The target was a DUF3168 domain-containing protein, with the sequence: MSDPTVALQQAMTDRLRAILGEEIGVYDFVSEAATLPYATVGVISAVPIDEMCWDRSEVSVQIDLWDDEQTSRKVKERAAVVRDAFHEFDGLVVTGFAVDRMRVDGVFLSREAQTLLNRARIVVAVEAQPN

The starting binder was a nanobody, with the sequence: QVQLQESGGGLVQAGGSLRLSCAASGTDFNFDYAGWYRQAPGKQREWVAGIFSNGKTHYADFVKGRFTISRDNAKNTVFLQMNSLKPEDTAVYYCNRYQSGLPESGWPWGKGTQVTVSS

Predicted structure:
Amino acid sequence: MSDPTVALQQAMTDRLRAILGEEIGVYDFVSEAATLPYATVGVISAVPIDEMCWDRSEVSVQIDLWDDEQTSRKVKERAAVVRDAFHEFDGLVVTGFAVDRMRVDGVFLSREAQTLLNRARIVVAVEAQPN
Amino acid sequence: QVQLQESGGGLVQAGGSLRLSCAASGTDFNFDYAGWYRQAPGKQREWVAGIFSNGKTHYADFVKGRFTISRDNAKNTVFLQMNSLKPEDTAVYYCNRYQSGLPESGWPWGKGTQVTVSS
């Protein structure tokens, strides 16, 4: 098995739940009527690092934080916690895979005009290979 | 199995101070993250503060400026210094650390330490 995406997403979800606590629900992409504030986690791409070998890949994982505060202060503060949790973290155990590198590629803030929800998007790049 | 032991709670007047301690046993205290959480009756457990192994600290908005998290790796202990306490801070306080490879439901929350802030 050379596809790390399921195991990686689960490991990252577990870390988020541990750090964010019970008040913040952490979900896969499914966001129907989730109770605010909440987070979602999902793999958005997986590409080989070396075109001659598919064993090593770079997986991009998207974490979205949502709240309905009047300002973006709380979602920014929560995003900083998530950034620090994943940027250059080398202790993530992913069943069946070695994680060679993990970095936060970006933190992107927005406010949804129609719903007035705040979103912070943290994109995490993970290099992994089978054990 | 790894357990964290909370201590230092008690009854204090509004405006007072308490220092909570979170002690870990064993040689595996070299973890990358530790956090303090609290749970008031009828509410969900909420995050209060966290500290990473590189020393970076983060605080929930409702405690910023009043609480300080710190760690002493030689003593395998994480502290929460709580100043300017308010009745709204009344809760059972818990600590925990990140444990890779365990599902969320299997995390070993301790008994916590009661903090009660009067009038």

The site comprised two helical stretches of the target, Asp14 to Leu20 and Arg73 to Ala85, and the loops at Gly21 to Glu23 and Phe89 to Val93. Residues are numbered sequentially along each chain, not by an antibody scheme. All structures and effects on binding came from computation rather than experiment. Each design was compared with its parent sequence, the best found up to that point.

## Design 1: positions 33 and 100

The binder's tyrosine 33 was changed to phenylalanine and serine 100 to tyrosine. Tyr33, in CDR1, had rested against target Ile19, while Ser100, in CDR3, had touched target Val93 and hydrogen-bonded to its backbone. The design scored far below the parent sequence and gave no reliable complex. A bulky ring may have fitted poorly beside the target loop, although either substitution could have been responsible.

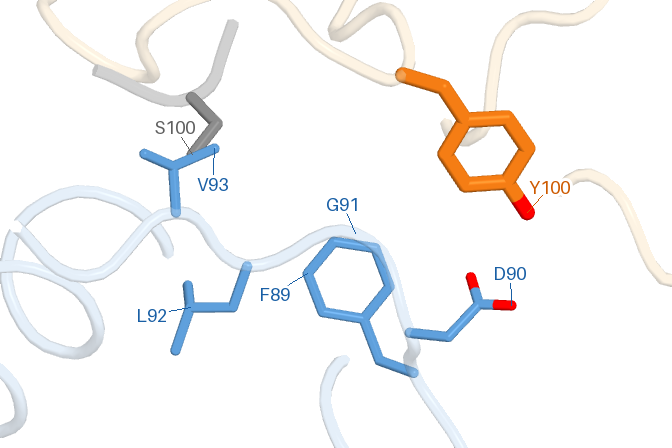
Serine 100 to tyrosine, overlaid on the parent pose near target Phe89 to Val93, with the old side chain gray, the new one orange and target residues blue. The close-ups each come from a single predicted structure, whose polar contacts are dashed; only those that persist from model to model count as bonds in the text.

## Design 2: positions 100 and 103

In CDR3, serine 100 went to alanine and proline 103 to valine. The serine had bonded to target Val93, and the proline had only grazed target Asp14. Together the substitutions were predicted to diminish binding. Ala100 lay against target Phe89, Val103 remained marginal, and binder Tyr37 and Trp107 lost contacts. Removal of the serine hydroxyl, and with it the hydrogen bond, plausibly contributed.

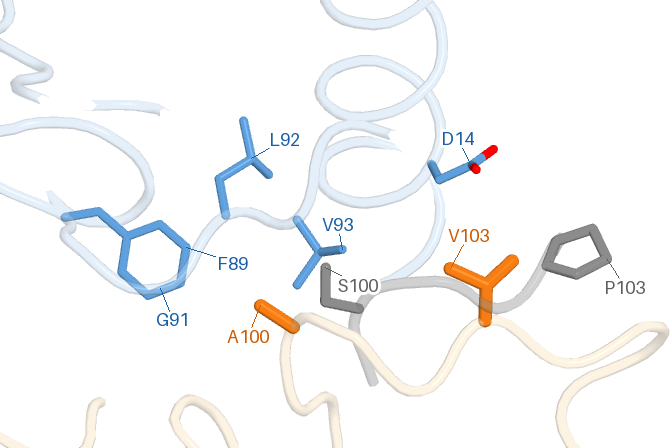
Serine 100 to alanine and proline 103 to valine, with target Asp14, Phe89 and Val93.

## Design 3: positions 33 and 104

Tyrosine 33, which touched target Ile19, was changed to phenylalanine, and glutamate 104, a CDR3 residue without a stable partner, to arginine. This design scored below the parent sequence. Phe33 still met Ile19, and Arg104 found no partner. In the framework, Trp109 gained a hydrogen bond to target Glu22, but Tyr37 lost its bond to the Ile19 backbone, perhaps reflecting a less favorable seating.

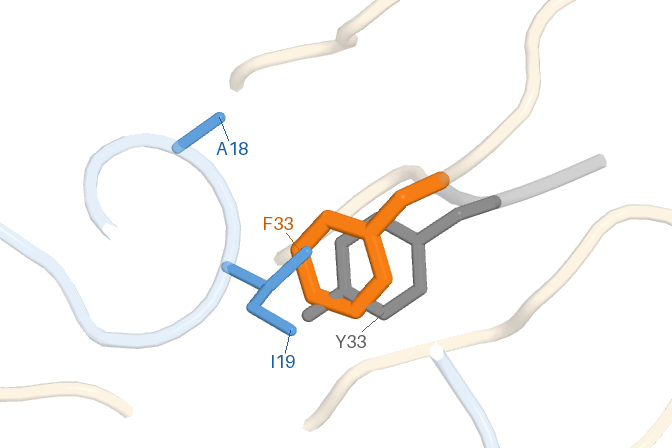
Tyrosine 33 to phenylalanine, beside target Ala18 and Ile19.

## Design 4: positions 32 and 33

Both substitutions lay in CDR1: aspartate 32 to serine and tyrosine 33 to valine. Asp32 had formed a salt bridge with target Arg15 and touched Phe89, while Tyr33 covered Ile19. Predicted binding was greatly diminished, and the nanobody could not be placed with confidence. Losing a charge pair and an aromatic surface together was a likely cause.

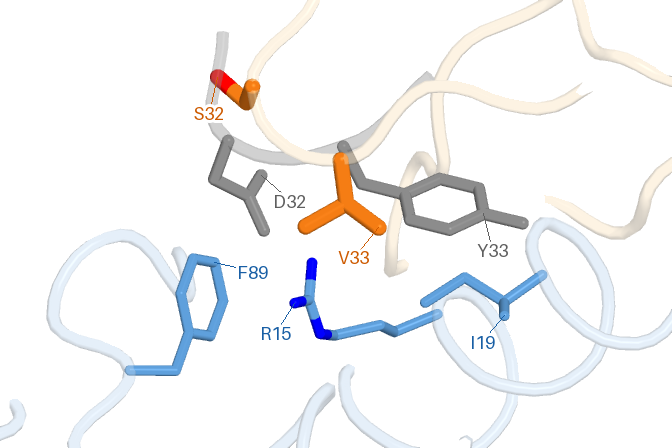
Aspartate 32 to serine and tyrosine 33 to valine, overlaid near target Arg15, Ile19 and Phe89.

## Design 5: positions 58 and 98

Histidine 58 was changed to asparagine and tyrosine 98 to leucine. His58, in CDR2, had contacted target Ala80 and Val81 and hydrogen-bonded to Asp84; Tyr98, in CDR3, had leaned on target Arg15 and Phe89. The pair scored far below the parent sequence. No dependable structure emerged to separate their effects, though asparagine may have been too small to replace the histidine ring.

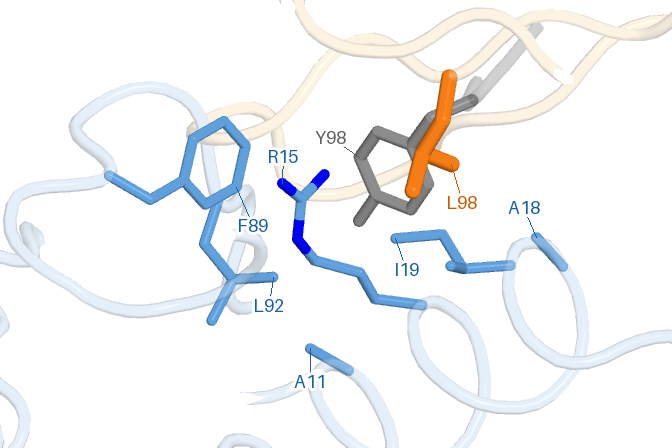
Tyrosine 98 to leucine, superimposed near target Arg15, Ala18, Ile19 and Phe89.

## Design 6: positions 104 and 105

Glutamate 104 went to valine and serine 105 to asparagine, at CDR3 positions lacking any lasting target contact. The design scored above the parent sequence and replaced it. Val104 now packed against target Asp14 and Ala18, Asn105 remained free, and CDR2 gained contacts with target Val81 and Asp84. Exchanging a carboxylate near Asp14 for a small hydrophobic group probably helped, but neither substitution was tested alone.

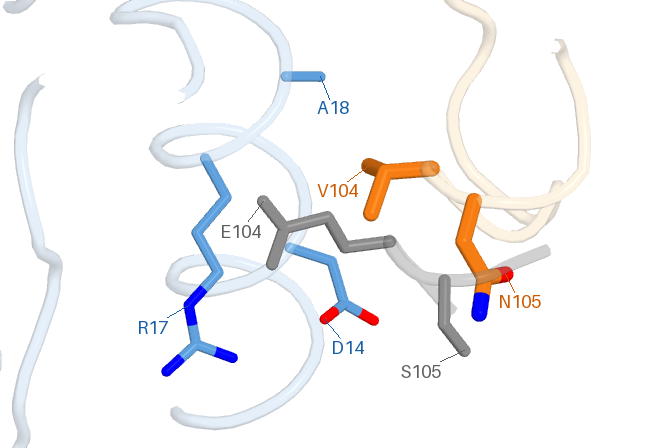
Glutamate 104 to valine and serine 105 to asparagine, with target Asp14, Arg17 and Ala18.

## Design 7: positions 33 and 98

On the new parent sequence, tyrosine 33 was changed to aspartate and tyrosine 98 to leucine. The first ring had covered target Ile19, and the second Arg15 and Ala18. These substitutions were predicted to diminish binding sharply, leaving the binding mode uncertain. A charge against the hydrophobic Ile19 would be expected to be costly.

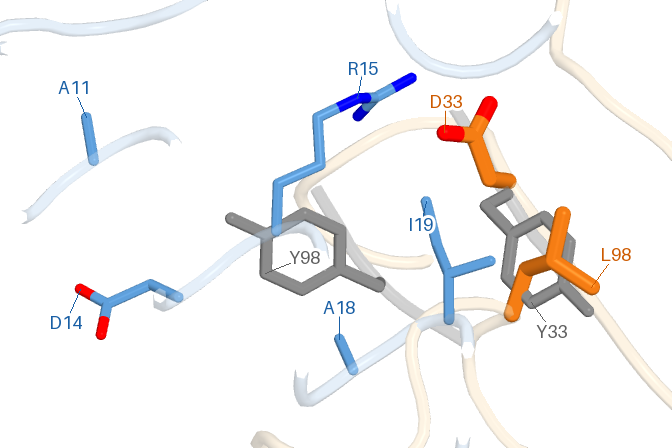
Tyrosine 33 to aspartate and tyrosine 98 to leucine, overlaid near target Arg15, Ala18 and Ile19.

## Design 8: positions 32 and 100

Aspartate 32, the partner of target Arg15, went to tyrosine, and serine 100, which contacted target Leu92 and Val93, to methionine. The result scored far below the parent sequence, with no credible docked arrangement. Both replacements added bulk while removing a polar interaction, which may explain the decline.

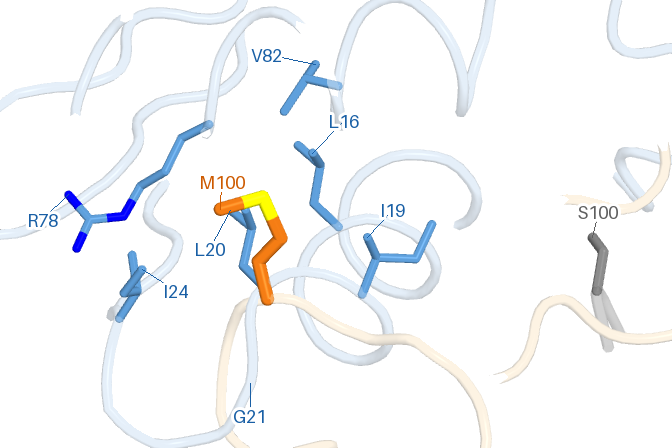
Serine 100 to methionine on the parent pose, with target Leu16, Ile19, Leu20 and Val82.

## Design 9: positions 98 and 101

Tyrosine 98 was changed to tryptophan and glycine 101 to serine. Tyr98 had lain against target Arg15 and Ala18, whereas Gly101 just brushed Val93. Binding was predicted to diminish greatly. Both new residues kept those contacts, but binder Ser100 lost its contact with target Leu92 and exchanged its hydrogen bond to Val93 for one to Gly91. The larger ring or the loss of glycine's flexibility may have strained CDR3, though the contacts hardly explained so large a drop.

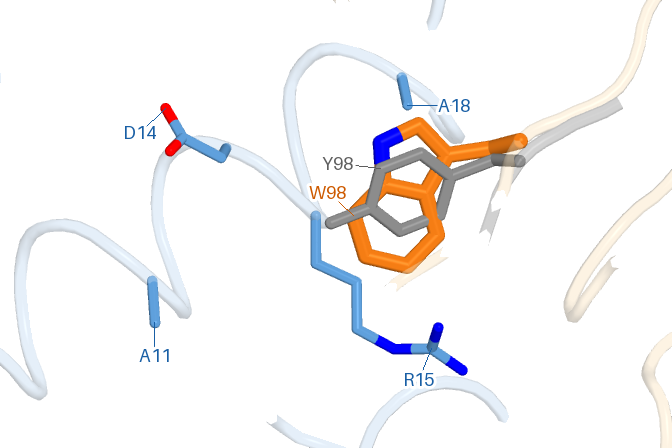
Tyrosine 98 to tryptophan, with target Ala11, Asp14, Arg15 and Ala18.

## Design 10: positions 32 and 33

Aspartate 32 to asparagine and tyrosine 33 to tryptophan altered the residues facing target Arg15 and Ile19, respectively. The design scored far below the parent sequence and lacked a trustworthy pose. Asparagine keeps the shape of aspartate without its charge, so the salt bridge may have mattered, but crowding by tryptophan was equally possible.

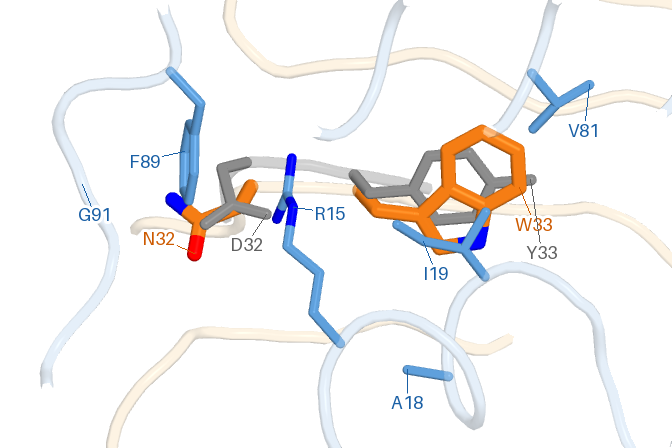
Aspartate 32 to asparagine and tyrosine 33 to tryptophan, with target Arg15, Ile19 and Phe89.

## Design 11: positions 32 and 100

Aspartate 32 was next changed to methionine and serine 100 to histidine, replacing the partners of target Arg15 and the Val93 backbone. Computed binding was again much diminished, and no well-defined complex resulted. Methionine cannot form a salt bridge, and histidine was perhaps too large for the serine's place.

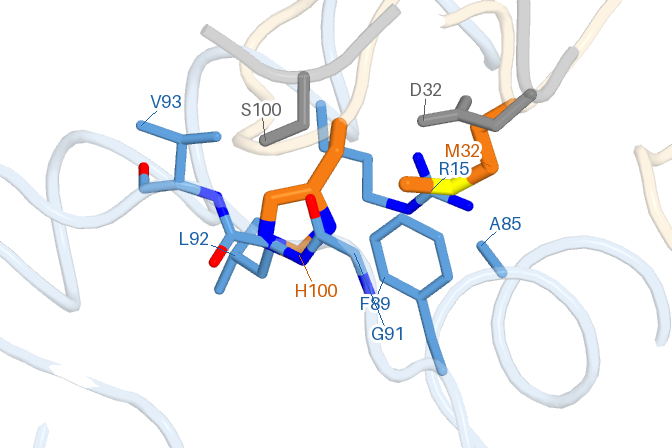
Aspartate 32 to methionine and serine 100 to histidine, superimposed near target Arg15, Phe89 and Val93.

## Design 12: positions 32 and 52

Aspartate 32 went to glycine and phenylalanine 52 to tyrosine. Asp32 had paired with target Arg15, and Phe52, in CDR2, had sat among target Ile19, Val81, Asp84 and Ala85. This combination scored far below the parent sequence, and its placement was unresolved. Besides the lost charge pair, burying a new hydroxyl could have carried a penalty.

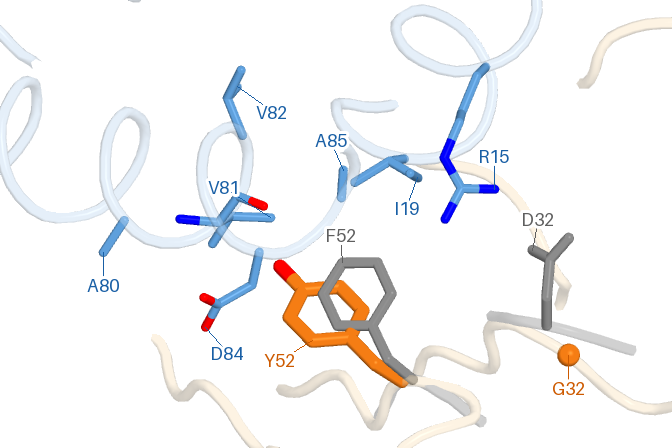
Aspartate 32 to glycine and phenylalanine 52 to tyrosine, overlaid near target Arg15, Val81, Asp84 and Ala85.

## Design 13: positions 59 and 98

Tyrosine 59, in CDR2, was changed to glutamate and tyrosine 98 to leucine. Tyr59 had scarcely reached target Glu77, while Tyr98 rested on Arg15 and Ala18. The substitutions were predicted to boost binding greatly, and both were carried forward.

Glu59 stayed peripheral, but Leu98 settled against target Ala18 and Ile19, and binder Gly101 gained a backbone-to-backbone hydrogen bond with target Gly91, although binder Phe52 lost some packing. A compact aliphatic side chain plausibly suited this hydrophobic patch and let CDR3 resettle. The same leucine had appeared in designs 5 and 7, suggesting that its companion substitutions caused those losses, though a contribution from Glu59 here could not be excluded.

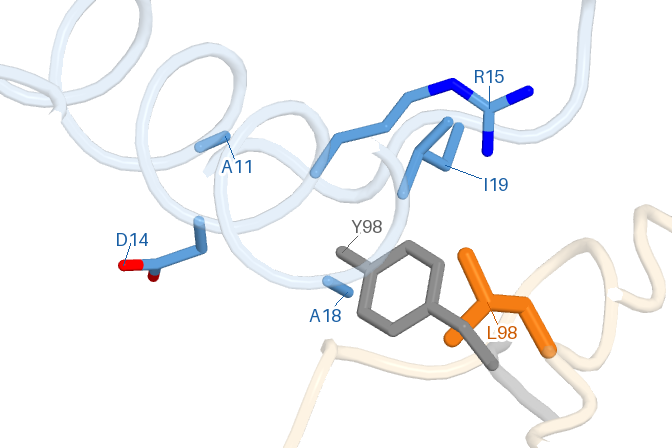
Tyrosine 98 to leucine, with target Arg15, Ala18 and Ile19.

## Design 14: positions 100 and 102

Serine 100 went to alanine and leucine 102 to proline. In the new parent sequence, both had only skimmed the target loop around Gly91. The design scored far below that parent. Pro102 met target Val93, but Ala100 had no stable contact, and binder Val104 lost its packing against target Asp14. Proline's restricted backbone or the missing hydroxyl may have altered the shape of CDR3.

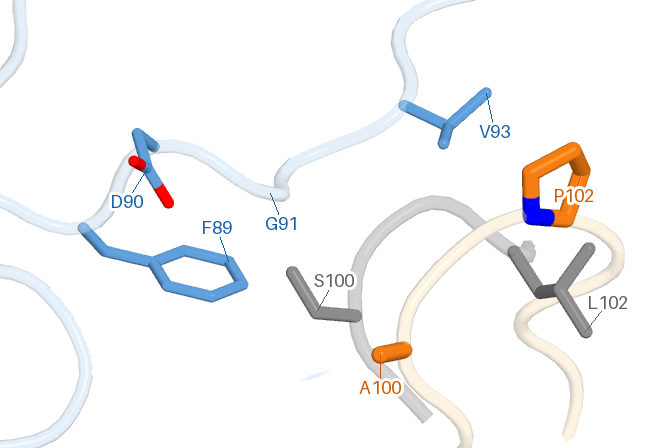
Serine 100 to alanine and leucine 102 to proline, with target Phe89, Asp90, Gly91 and Val93.

## Design 15: positions 33 and 104

Tyrosine 33, against target Ile19, was changed to leucine, and valine 104, against target Asp14, to tyrosine. Predicted binding diminished steeply, and no convincing complex was found. Hydrophobicity alone may have been insufficient at position 33, or a ring too large at 104.

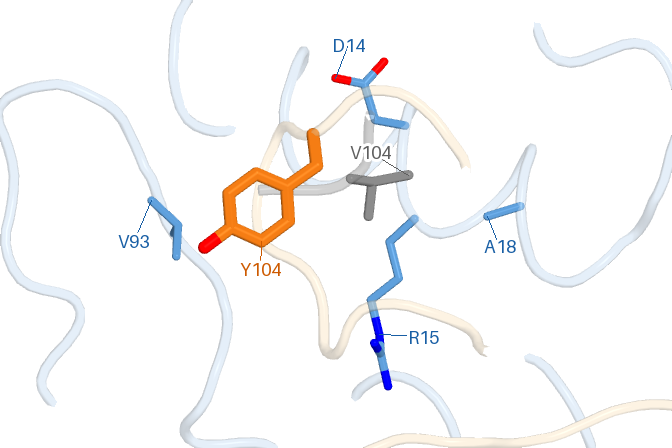
Valine 104 to tyrosine, overlaid near target Asp14, Arg15 and Ala18.

## Design 16: positions 52 and 104

Phenylalanine 52 went to leucine and valine 104 to glycine. Phe52 had contacted target Asp84 and Ala85, and Val104 had contacted Asp14. The design scored far below the parent sequence, without a reliable orientation on the target. Both substitutions reduced nonpolar surface, probably loosening the fit against both helices.

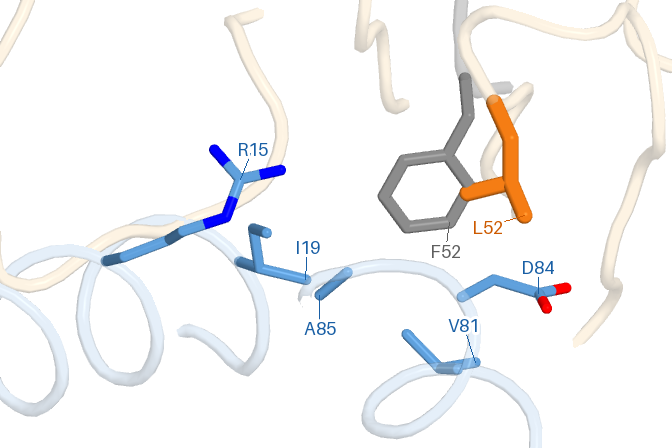
Phenylalanine 52 to leucine, superimposed near target Val81, Asp84 and Ala85.

## Design 17: positions 33 and 107

Tyrosine 33 was changed to proline and tryptophan 107, in CDR3, to isoleucine. Their rings had covered target Ile19 and Ala18, respectively. The pair was predicted to diminish binding severely, and the pose was uncertain. The smaller residues likely left this patch poorly covered, and proline may also have distorted CDR1.

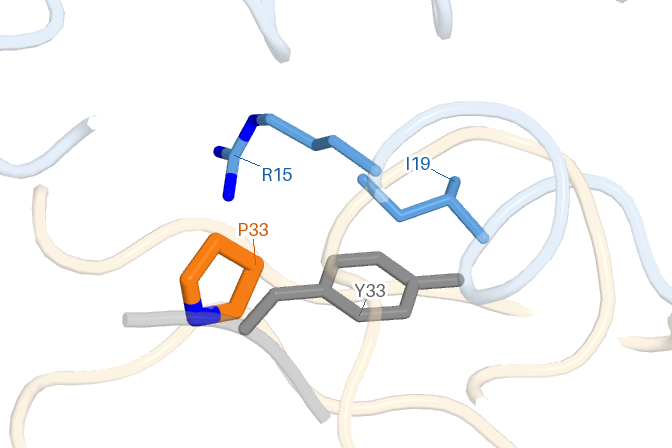
Tyrosine 33 to proline, overlaid near target Arg15 and Ile19.

## The resulting interface

Design 13 was the best overall, scoring far above the starting nanobody with a confidently predicted interface. It carried tyrosine 59 to glutamate, tyrosine 98 to leucine, glutamate 104 to valine and serine 105 to asparagine.

Its sequence was: QVQLQESGGGLVQAGGSLRLSCAASGTDFNFDYAGWYRQAPGKQREWVAGIFSNGKTHEADFVKGRFTISRDNAKNTVFLQMNSLKPEDTAVYYCNRLQSGLPVNGWPWGKGTQVTVSS

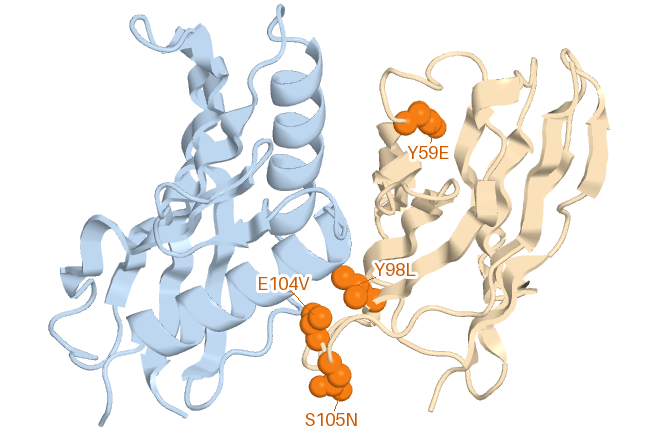
The whole final complex, with the target pale blue, the binder pale orange and side chains differing from the start as orange spheres.

Because substitutions came in pairs, preferences at single positions remained inferences. The predictions favored hydrophobic cover for target Ala18 and Ile19, supplied by aromatic Tyr33 and Trp107 and aliphatic Leu98, with a compact Val104 beside target Asp14. They also favored keeping an acidic Asp32 opposite target Arg15, and the rings of Phe52 and His58 against the other helix, where binder His58 and Lys56 engaged target Asp84. Framework contacts, untested by substitution, completed the interface: Tyr37 bonded to the target backbone at Ala18 and Ile19, Trp47 covered Val81, Asp61 paired with Arg73, and Trp109 bonded to Glu22.

Beside the target's Gly91 loop, the predictions favored small binder residues, with serine at 100 and glycine at 101. They disfavored designs that removed the charge at 32, replaced Tyr33 or Phe52, enlarged positions 98 or 100, or introduced proline at 102.